Tuning a minibinder against a YecR-like lipoprotein

The target is a YecR-like lipoprotein from Enterobacteriaceae: MRKSLLALVASTLLLSGCAVQKQLVPTGGSKADGTVKMSYSFGMFESPKVNVQQGAQAAAQRCAAWGYSGAEPFGGYTSVCSQPSSSGCMETMVTMEYQCTGDLKK

The starting design is a 94-residue minibinder: QHYYYSDAAEREAAELILRRVKEGATGDVERNIRLARLRFRSPGFRERYPELAALLTREAIAEIVRRGVPLERRNPGTKEEMIRLFRRVLKKYQ

A model of the two together, with the target as the first chain:
């Protein structure tokens, strides 16, 4: 009973990963192109939960500071291995791109 | 590598038209056409690629996406050849 329970719990933890809340941070963009790049990263055994509303609000605030009206997600996302190892990728970085909307104020 | 700058212009336009508009993860094709048009109208894009920016209206982007025009012919491609290709495709919808 205890050996089966411990094996089941250990297997579940290894397969599922741990849910981890992630904040999106600005990592790039261009006022001239009206683009904002927002990124987060997670480890090999993390199951990231991304705060999409926080990311959208941060992108819109950056666009507004440049003189645009808002921001919308555009171009999907990209992921890259930011920390490779012999056992696989230790850390993955995901970048989401936003298009600033509205005309740029003069 | 005398074609590198022409290939960069072709790659940026093709990426926005074919990958981001048609295959974008966040929203429908019509929304992504609108957002691509905003990118092509941006001061940055117009400064870098003024002839492409003039050609890539909302209707033109929609037609290019609908046709799935291959834009990977970069080796013979000069900037002029790529512009002529877009003009040929778009002329059918004038």
């Amino acid at each position: 009973m205890r050996k089966s329970l411990l094996a089941l719990v250990a297997s579940t933890l290894l397969l599922s990963g741990c849910a981890v809340q992630k904040q999106l941070v600005p990592t790039g963009g261009s006022k001239a192109d009206g683009t904002v790049k927002m990124s987060y990263s997670f480890g090999m055994f993390e199951s990231p939960k991304v705060n999409v509303q926080q990311g959208a609000q941060a992108a819109a605030q950056r666009c507004a500071a440049w003189g645009y009206s808002g921001a919308e997600p555009f171009g999907g996302y990209t992921s890259v291995c930011s920390q490779p190892s012999s056992s696989g990728c230790m850390e993955t970085m995901v970048t989401m791109e936003y298009q600033c909307t509205g005309d740029l104020k003069k | 590598q005398h074609y590198y700058y022409s290939d960069a212009a072709e790659r940026e336009a093709a990426e926005l038209i074919l990958r981001r508009v048609k295959e974008g993860a966040t929203g429908d094709v019509e929304r992504n056409i609108r957002l691509a048009r905003l990118r092509f109208r941006s001061p940055g894009f117009r400064e870098r690629y003024p002839e492409l920016a003039a050609l890539l209206t909302r209707e033109a982007i929609a037609e290019i996406v609908r046709r799935g025009v291959p834009l990977e012919r970069r080796n013979p491609g000069t900037k002029e050849e790529m512009i002529r290709l877009f003009r040929r495709v778009l002329k059918k919808y004038q």

Every structure here, and every gain, loss or tie in binding, is a computational estimate rather than a measurement.

Bearing the E23V substitution, the first mutant is predicted to bind the target more strongly. The glutamate, in the binder's first helix, has no steady contact, whereas valine packs against target G75. A small nonpolar group probably suits this exposed stretch of backbone better than a charge does. Binder F45 also gains a backbone hydrogen bond to target D33. E23V is carried forward.

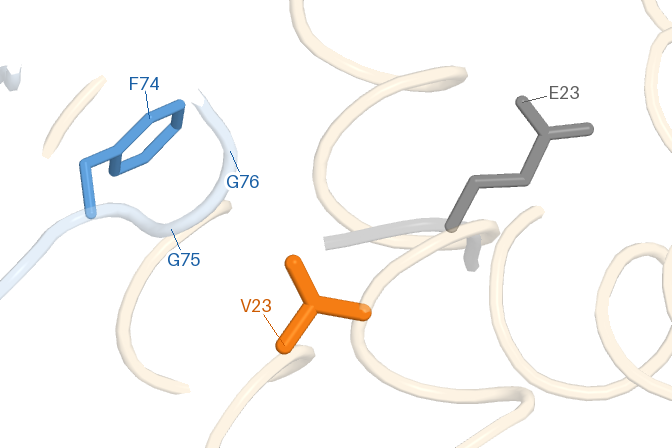
E23V beside target F74, G75 and G76, with the old side chain in gray, the new one in orange and target residues in blue. The close-ups each come from a single predicted structure, whose polar contacts are dashed; the discussion ignores those that don't recur across predictions.

The predicted effect of L38Q and Y49R together is strongly negative. In the binder's second helix, L38 rests on target Q99 and T101, which the glutamine only grazes. Binder position 49, in a loop, has no steady contact either way. The binder shifts, and its L16, R20 and R39 lose contacts with target F74. This mutant cannot tell us which substitution is responsible, and both are dropped.

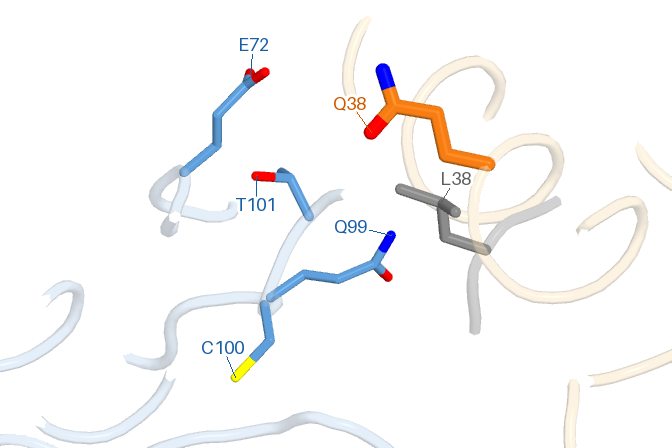
L38Q with target E72, Q99, C100 and T101.

What N75G does to modelled binding is weaken it. Neither residue at this binder loop position holds a contact with the target, so the interface offers no explanation. Glycine may simply loosen the loop. The asparagine stays.

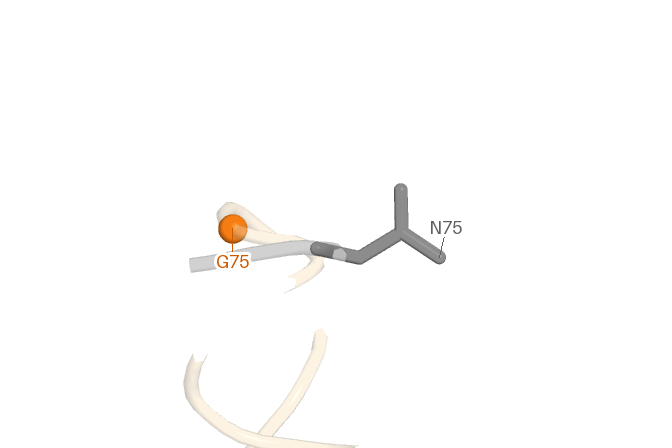
N75G, with the old binder laid onto the new pose and no target residue close enough to draw.

The R19K mutation severely compromises predicted affinity. In the binder's first helix, both arginine and lysine pack on target F74 and form a salt bridge with target E97, so the contacts alone don't explain the loss. Arginine's broad, flat guanidinium group may serve an aromatic ring and a carboxylate together better than lysine's compact amine can. R19 is kept.

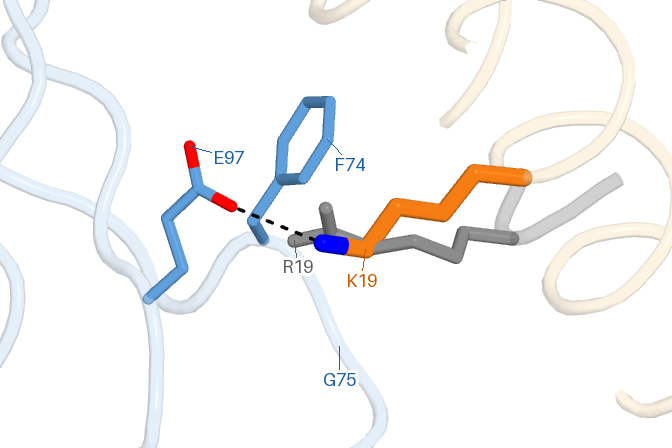
R19K with target F74, G75 and E97.

With Y49R on its own, computed binding worsens sharply. The mutant no longer settles into a reliable pose, even though binder Y49 has no steady target contact to lose. Perhaps the tyrosine supports the binder's own fold. It remains in place, and this result suggests that Y49R could account for the earlier loss alongside L38Q.

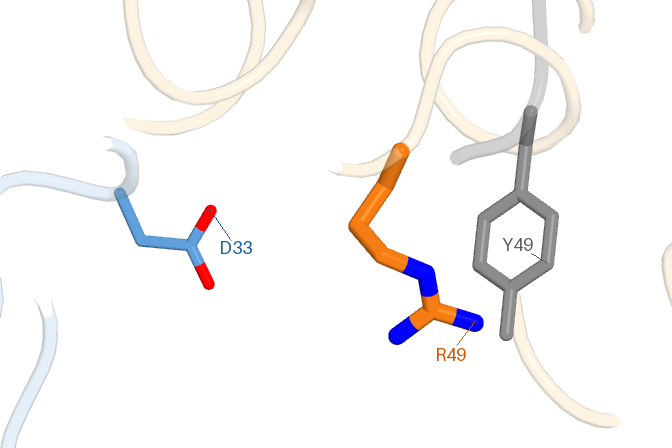
Y49R near target D33, with the mutant laid onto the earlier design's pose.

Bearing R31A, the binder is expected to hold the target far less tightly. R31, in its second helix, forms a salt bridge with target E72 and a hydrogen bond to the backbone of target P73. Alanine makes neither, and binder R19 also loses its packing on target F74. The long, charged side chain seems to anchor this end of the interface, and it is retained.

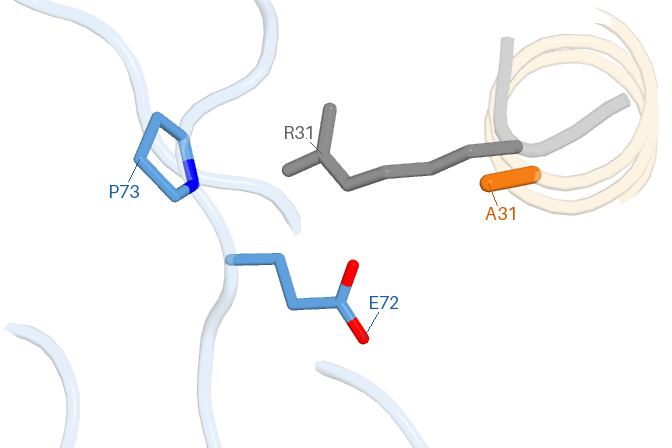
R31A with target E72 and P73.

The effect of N32S plus L38Q on predicted binding is positive. Binder position 32 has no steady contact before or after. Q38 keeps the leucine's packing on target Q99 and T101, adds C100, and hydrogen-bonds to the backbone of target G102, something leucine's side chain cannot do. Binder R39 gains packing on target Q99, while the V23 contact with target G75 and the F45 hydrogen bond to target D33 disappear. The glutamine's new bond is a plausible source of the gain, but neither substitution is tested alone. Both join E23V in the best design so far.

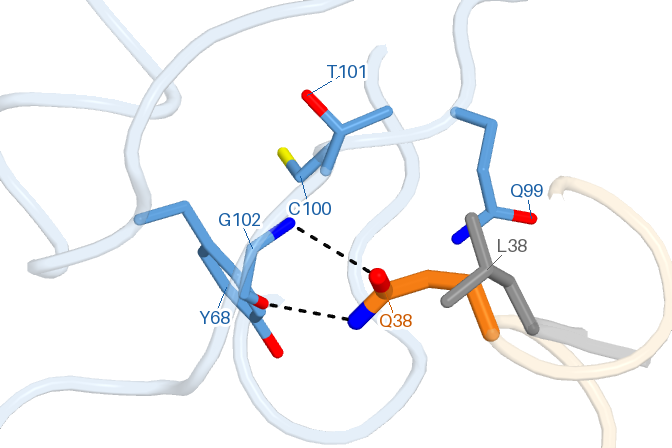
L38Q with target Y68, Q99, C100, T101 and G102.

What R20D and F45P do to computed binding is weaken it greatly. Binder R20 packs on target F74 and hydrogen-bonds to target Q99, while the short aspartate hardly reaches F74. In the third helix, proline packs on target D33, which F45 only brushes. Binder P43 gains contact with target L104, and binder R39 loses its packing on target Q99. Uncovering F74 could be costly, as could putting proline in a helix. Neither substitution is kept.

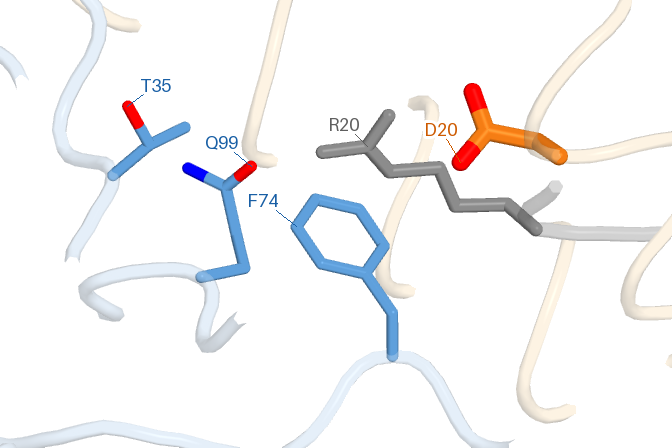
R20D with target T35, F74 and Q99.

The R31H and R39N mutations together lower predicted affinity. In the binder's second helix, H31 hydrogen-bonds to target E72 but lacks the arginine's salt bridge and its bond to target P73. N39 trades packing on target D33 and Q99, and a salt bridge with D33, for hydrogen bonds to Q99 and the D33 backbone. Binder R34 also loses its salt bridge with target E72, while binder P43 picks up target A32 and L104. The new contacts apparently fall short of replacing three salt bridges, so both arginines stay.

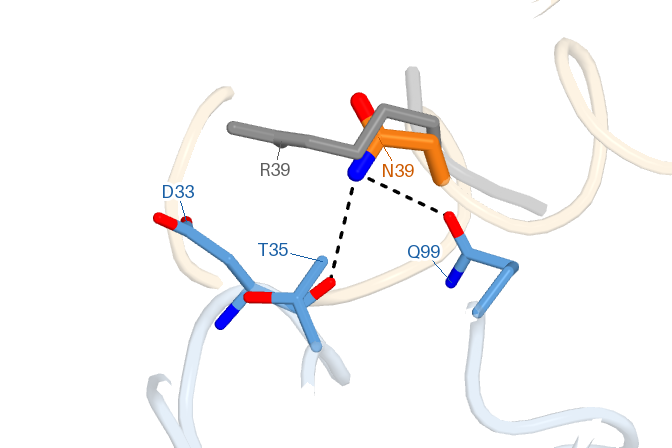
R39N with target D33, T35 and Q99.

For G44A, the prediction is that binding worsens considerably. G44, in the binder's third helix, makes a backbone-to-backbone hydrogen bond with target A32. Alanine packs on A32 but loses that bond. Binder L35 and S42 gain hydrogen bonds to target Q99 and A32 respectively, while binder Q38 and S42 lose packing on target C100 and D33. Even a methyl group seems too much where two backbones approach so closely. The glycine is kept.

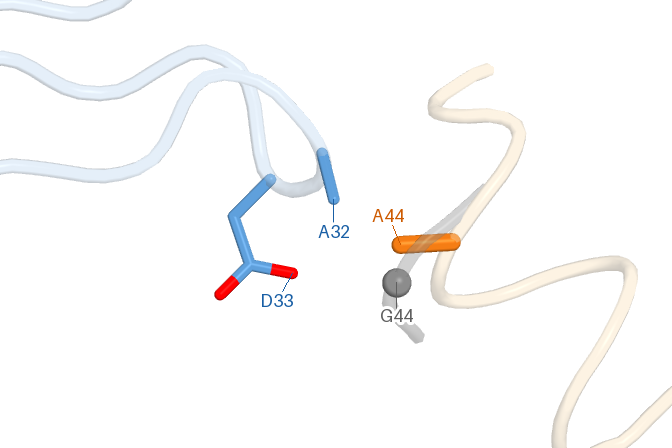
G44A with target A32 and D33.

Bearing V23I and R39E, the binder is predicted to bind much more weakly, and no dependable pose emerges. In the best design so far, V23 packs on target F74, and R39 packs on target D33 and Q99 and pairs its charge with D33. Glutamate would put one acid against another, which is the likelier problem, although the bulkier isoleucine cannot be cleared. Both are discarded.

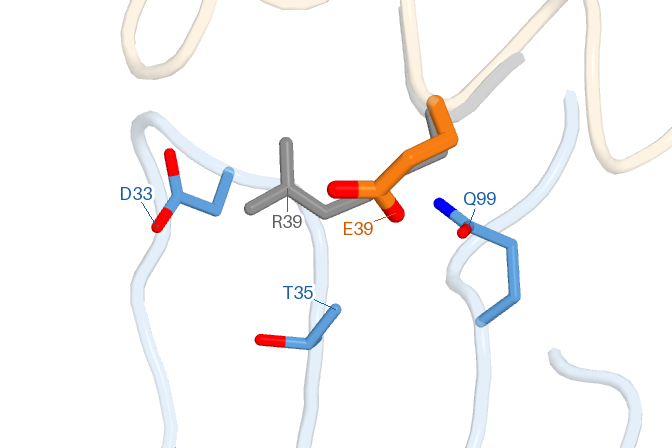
R39E with target D33, T35 and Q99, with the mutant laid onto the earlier design's pose.

The modelled effect of R19K with F45R is heavily negative. Binder K19 keeps the salt bridge with target E97 but loses the arginine's packing on target F74 and G75. Binder R45 hydrogen-bonds to the backbone of target D33, where phenylalanine makes only glancing contact. Since R19K alone was already costly, this says little about F45R. Neither goes forward.

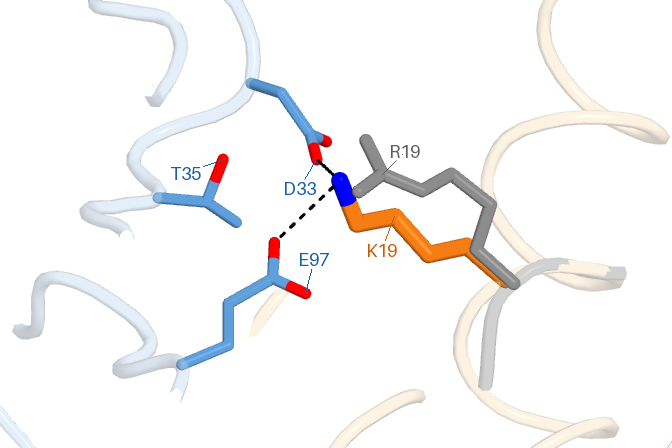
R19K with target D33, T35 and E97, with the old binder laid onto the new pose.

What L35E does to predicted binding is weaken it drastically, leaving no trustworthy pose. L35, in the binder's second helix, packs against target E72 and Q99. Those residues are polar, but their side chains have carbon stems that a leucine can lie on. Glutamate would probably bury a negative charge right beside E72. The leucine stays.

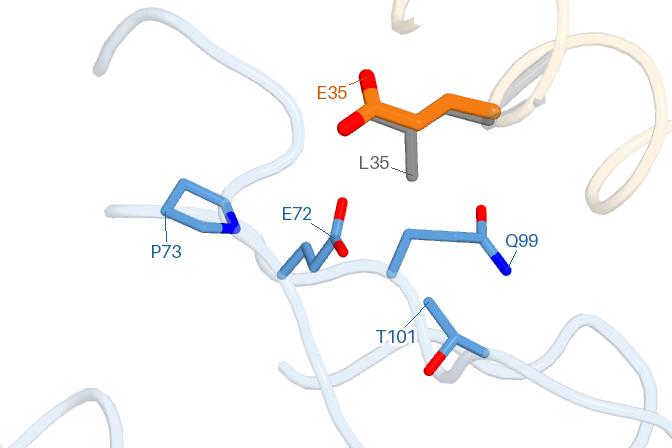
L35E with target E72, P73, Q99 and T101.

The Q38R mutation cuts computed affinity steeply. Arginine at this binder position packs on target Q99, T101 and G102, but gives up the glutamine's contact with C100 and its hydrogen bond to the G102 backbone. The site appears to suit a medium-sized, uncharged side chain better than a long cation. Q38 is retained.

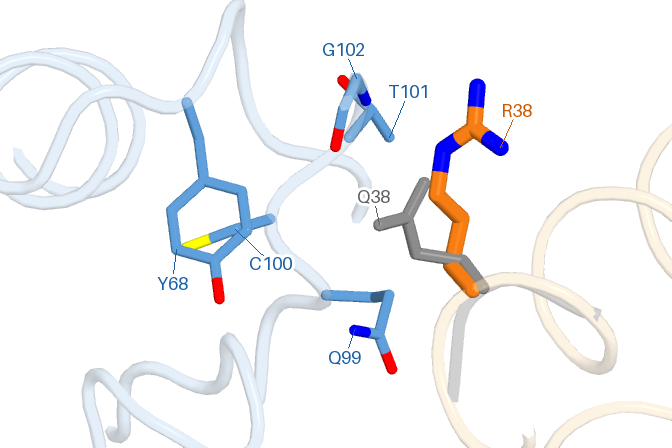
Q38R with target Y68, Q99, C100, T101 and G102.

With R20F, predicted binding holds about level. Phenylalanine keeps the binder's packing on target F74 and loses the hydrogen bond to target Q99. Set beside the mutant containing R20D, this suggests that covering F74 matters more here than carrying a positive charge. With no clear gain, R20 stays.

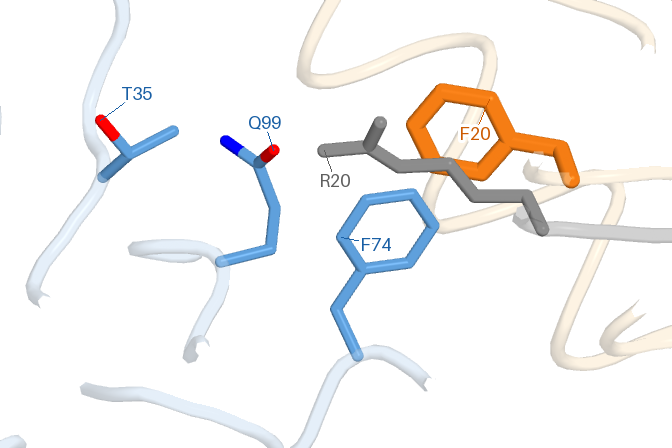
R20F with target T35, F74 and Q99.

Bearing R19E and G44L, the binder is expected to bind far less strongly and finds no convincing pose. Binder R19 packs on target F74 and G75 and pairs with target E97, which glutamate would likely repel. Leucine adds bulk where binder G44 meets the backbone of target A32. Milder substitutions at each position were already costly, so either could be enough. Both are dropped.

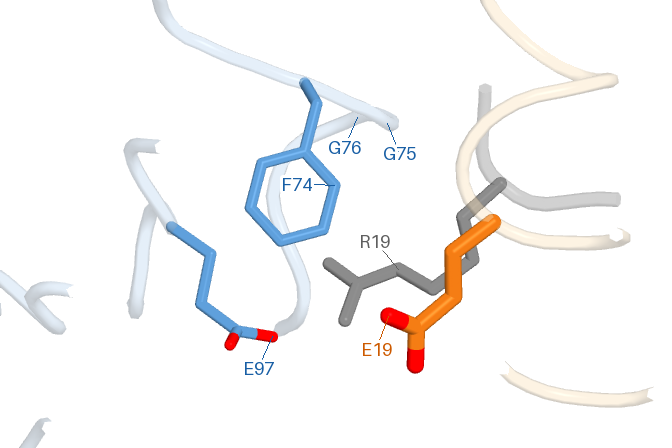
R19E with target F74, G75, G76 and E97.

The effect of R67E and G77L on predicted binding is positive. Position 67 lies in the binder's fifth helix and position 77 in a loop, and neither has a steady target contact before or after. The interface does not explain the gain, which might come from the binder's fold or overall charge and cannot be assigned to either substitution. Both are kept.

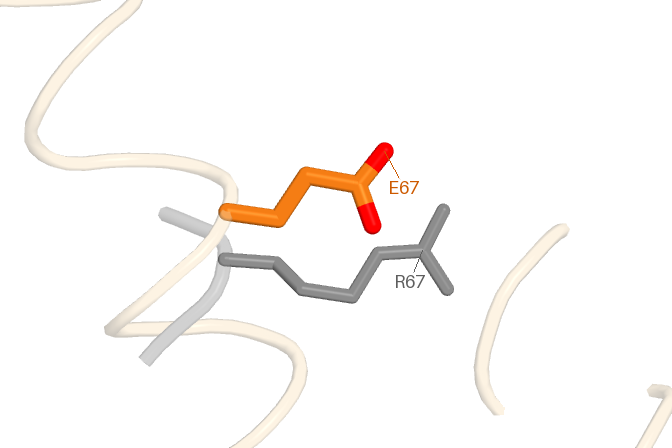
R67E, with no target residue close enough to draw.

That mutant is the best design overall, combining E23V, N32S, L38Q, R67E and G77L. It has a confidently modelled interface and is predicted to bind far better than the starting design.

Its sequence is: QHYYYSDAAEREAAELILRRVKVGATGDVERSIRLARQRFRSPGFRERYPELAALLTREAIAEIVREGVPLERRNPLTKEEMIRLFRRVLKKYQ

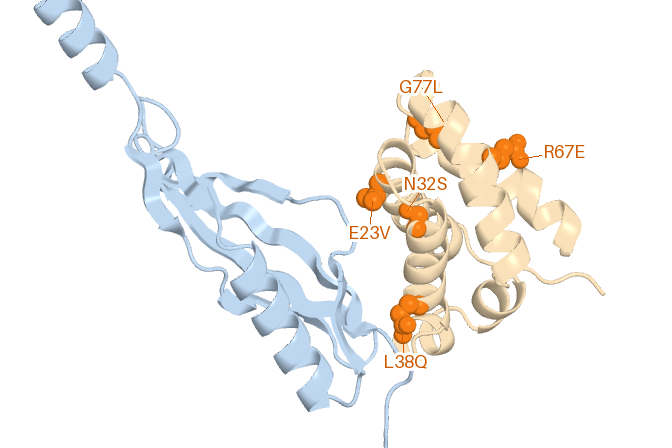
The final complex, with the target in pale blue, the binder in pale orange and side chains that differ from the start as orange spheres.

Against this target, the predictions favor a binder that covers an exposed aromatic ring and meets the surrounding acids with arginines. In the final model, binder L16, R19, R20, L35 and R39 all pack on target F74. Binder R19 and R39 pair with target E97, binder R31 and R34 with target E72, and binder R48 with target D33. Position 19 prefers arginine even over lysine, while position 20 accepts either arginine or phenylalanine.

Elsewhere on the binder, the predictions favor valine over glutamate at 23, a nonpolar leucine at 35, a glutamine at 38 that can reach the backbone of target G102, and glycine at 44 for a close approach to target A32. They argue against acids at binder positions 19, 20, 35 and 39, although only 35 was tested alone, and against shortening R31, putting arginine at 38 or adding bulk at 44. Binder Y49 and N75 are also worth preserving, since replacing either lowers predicted binding even though neither steadily touches the target.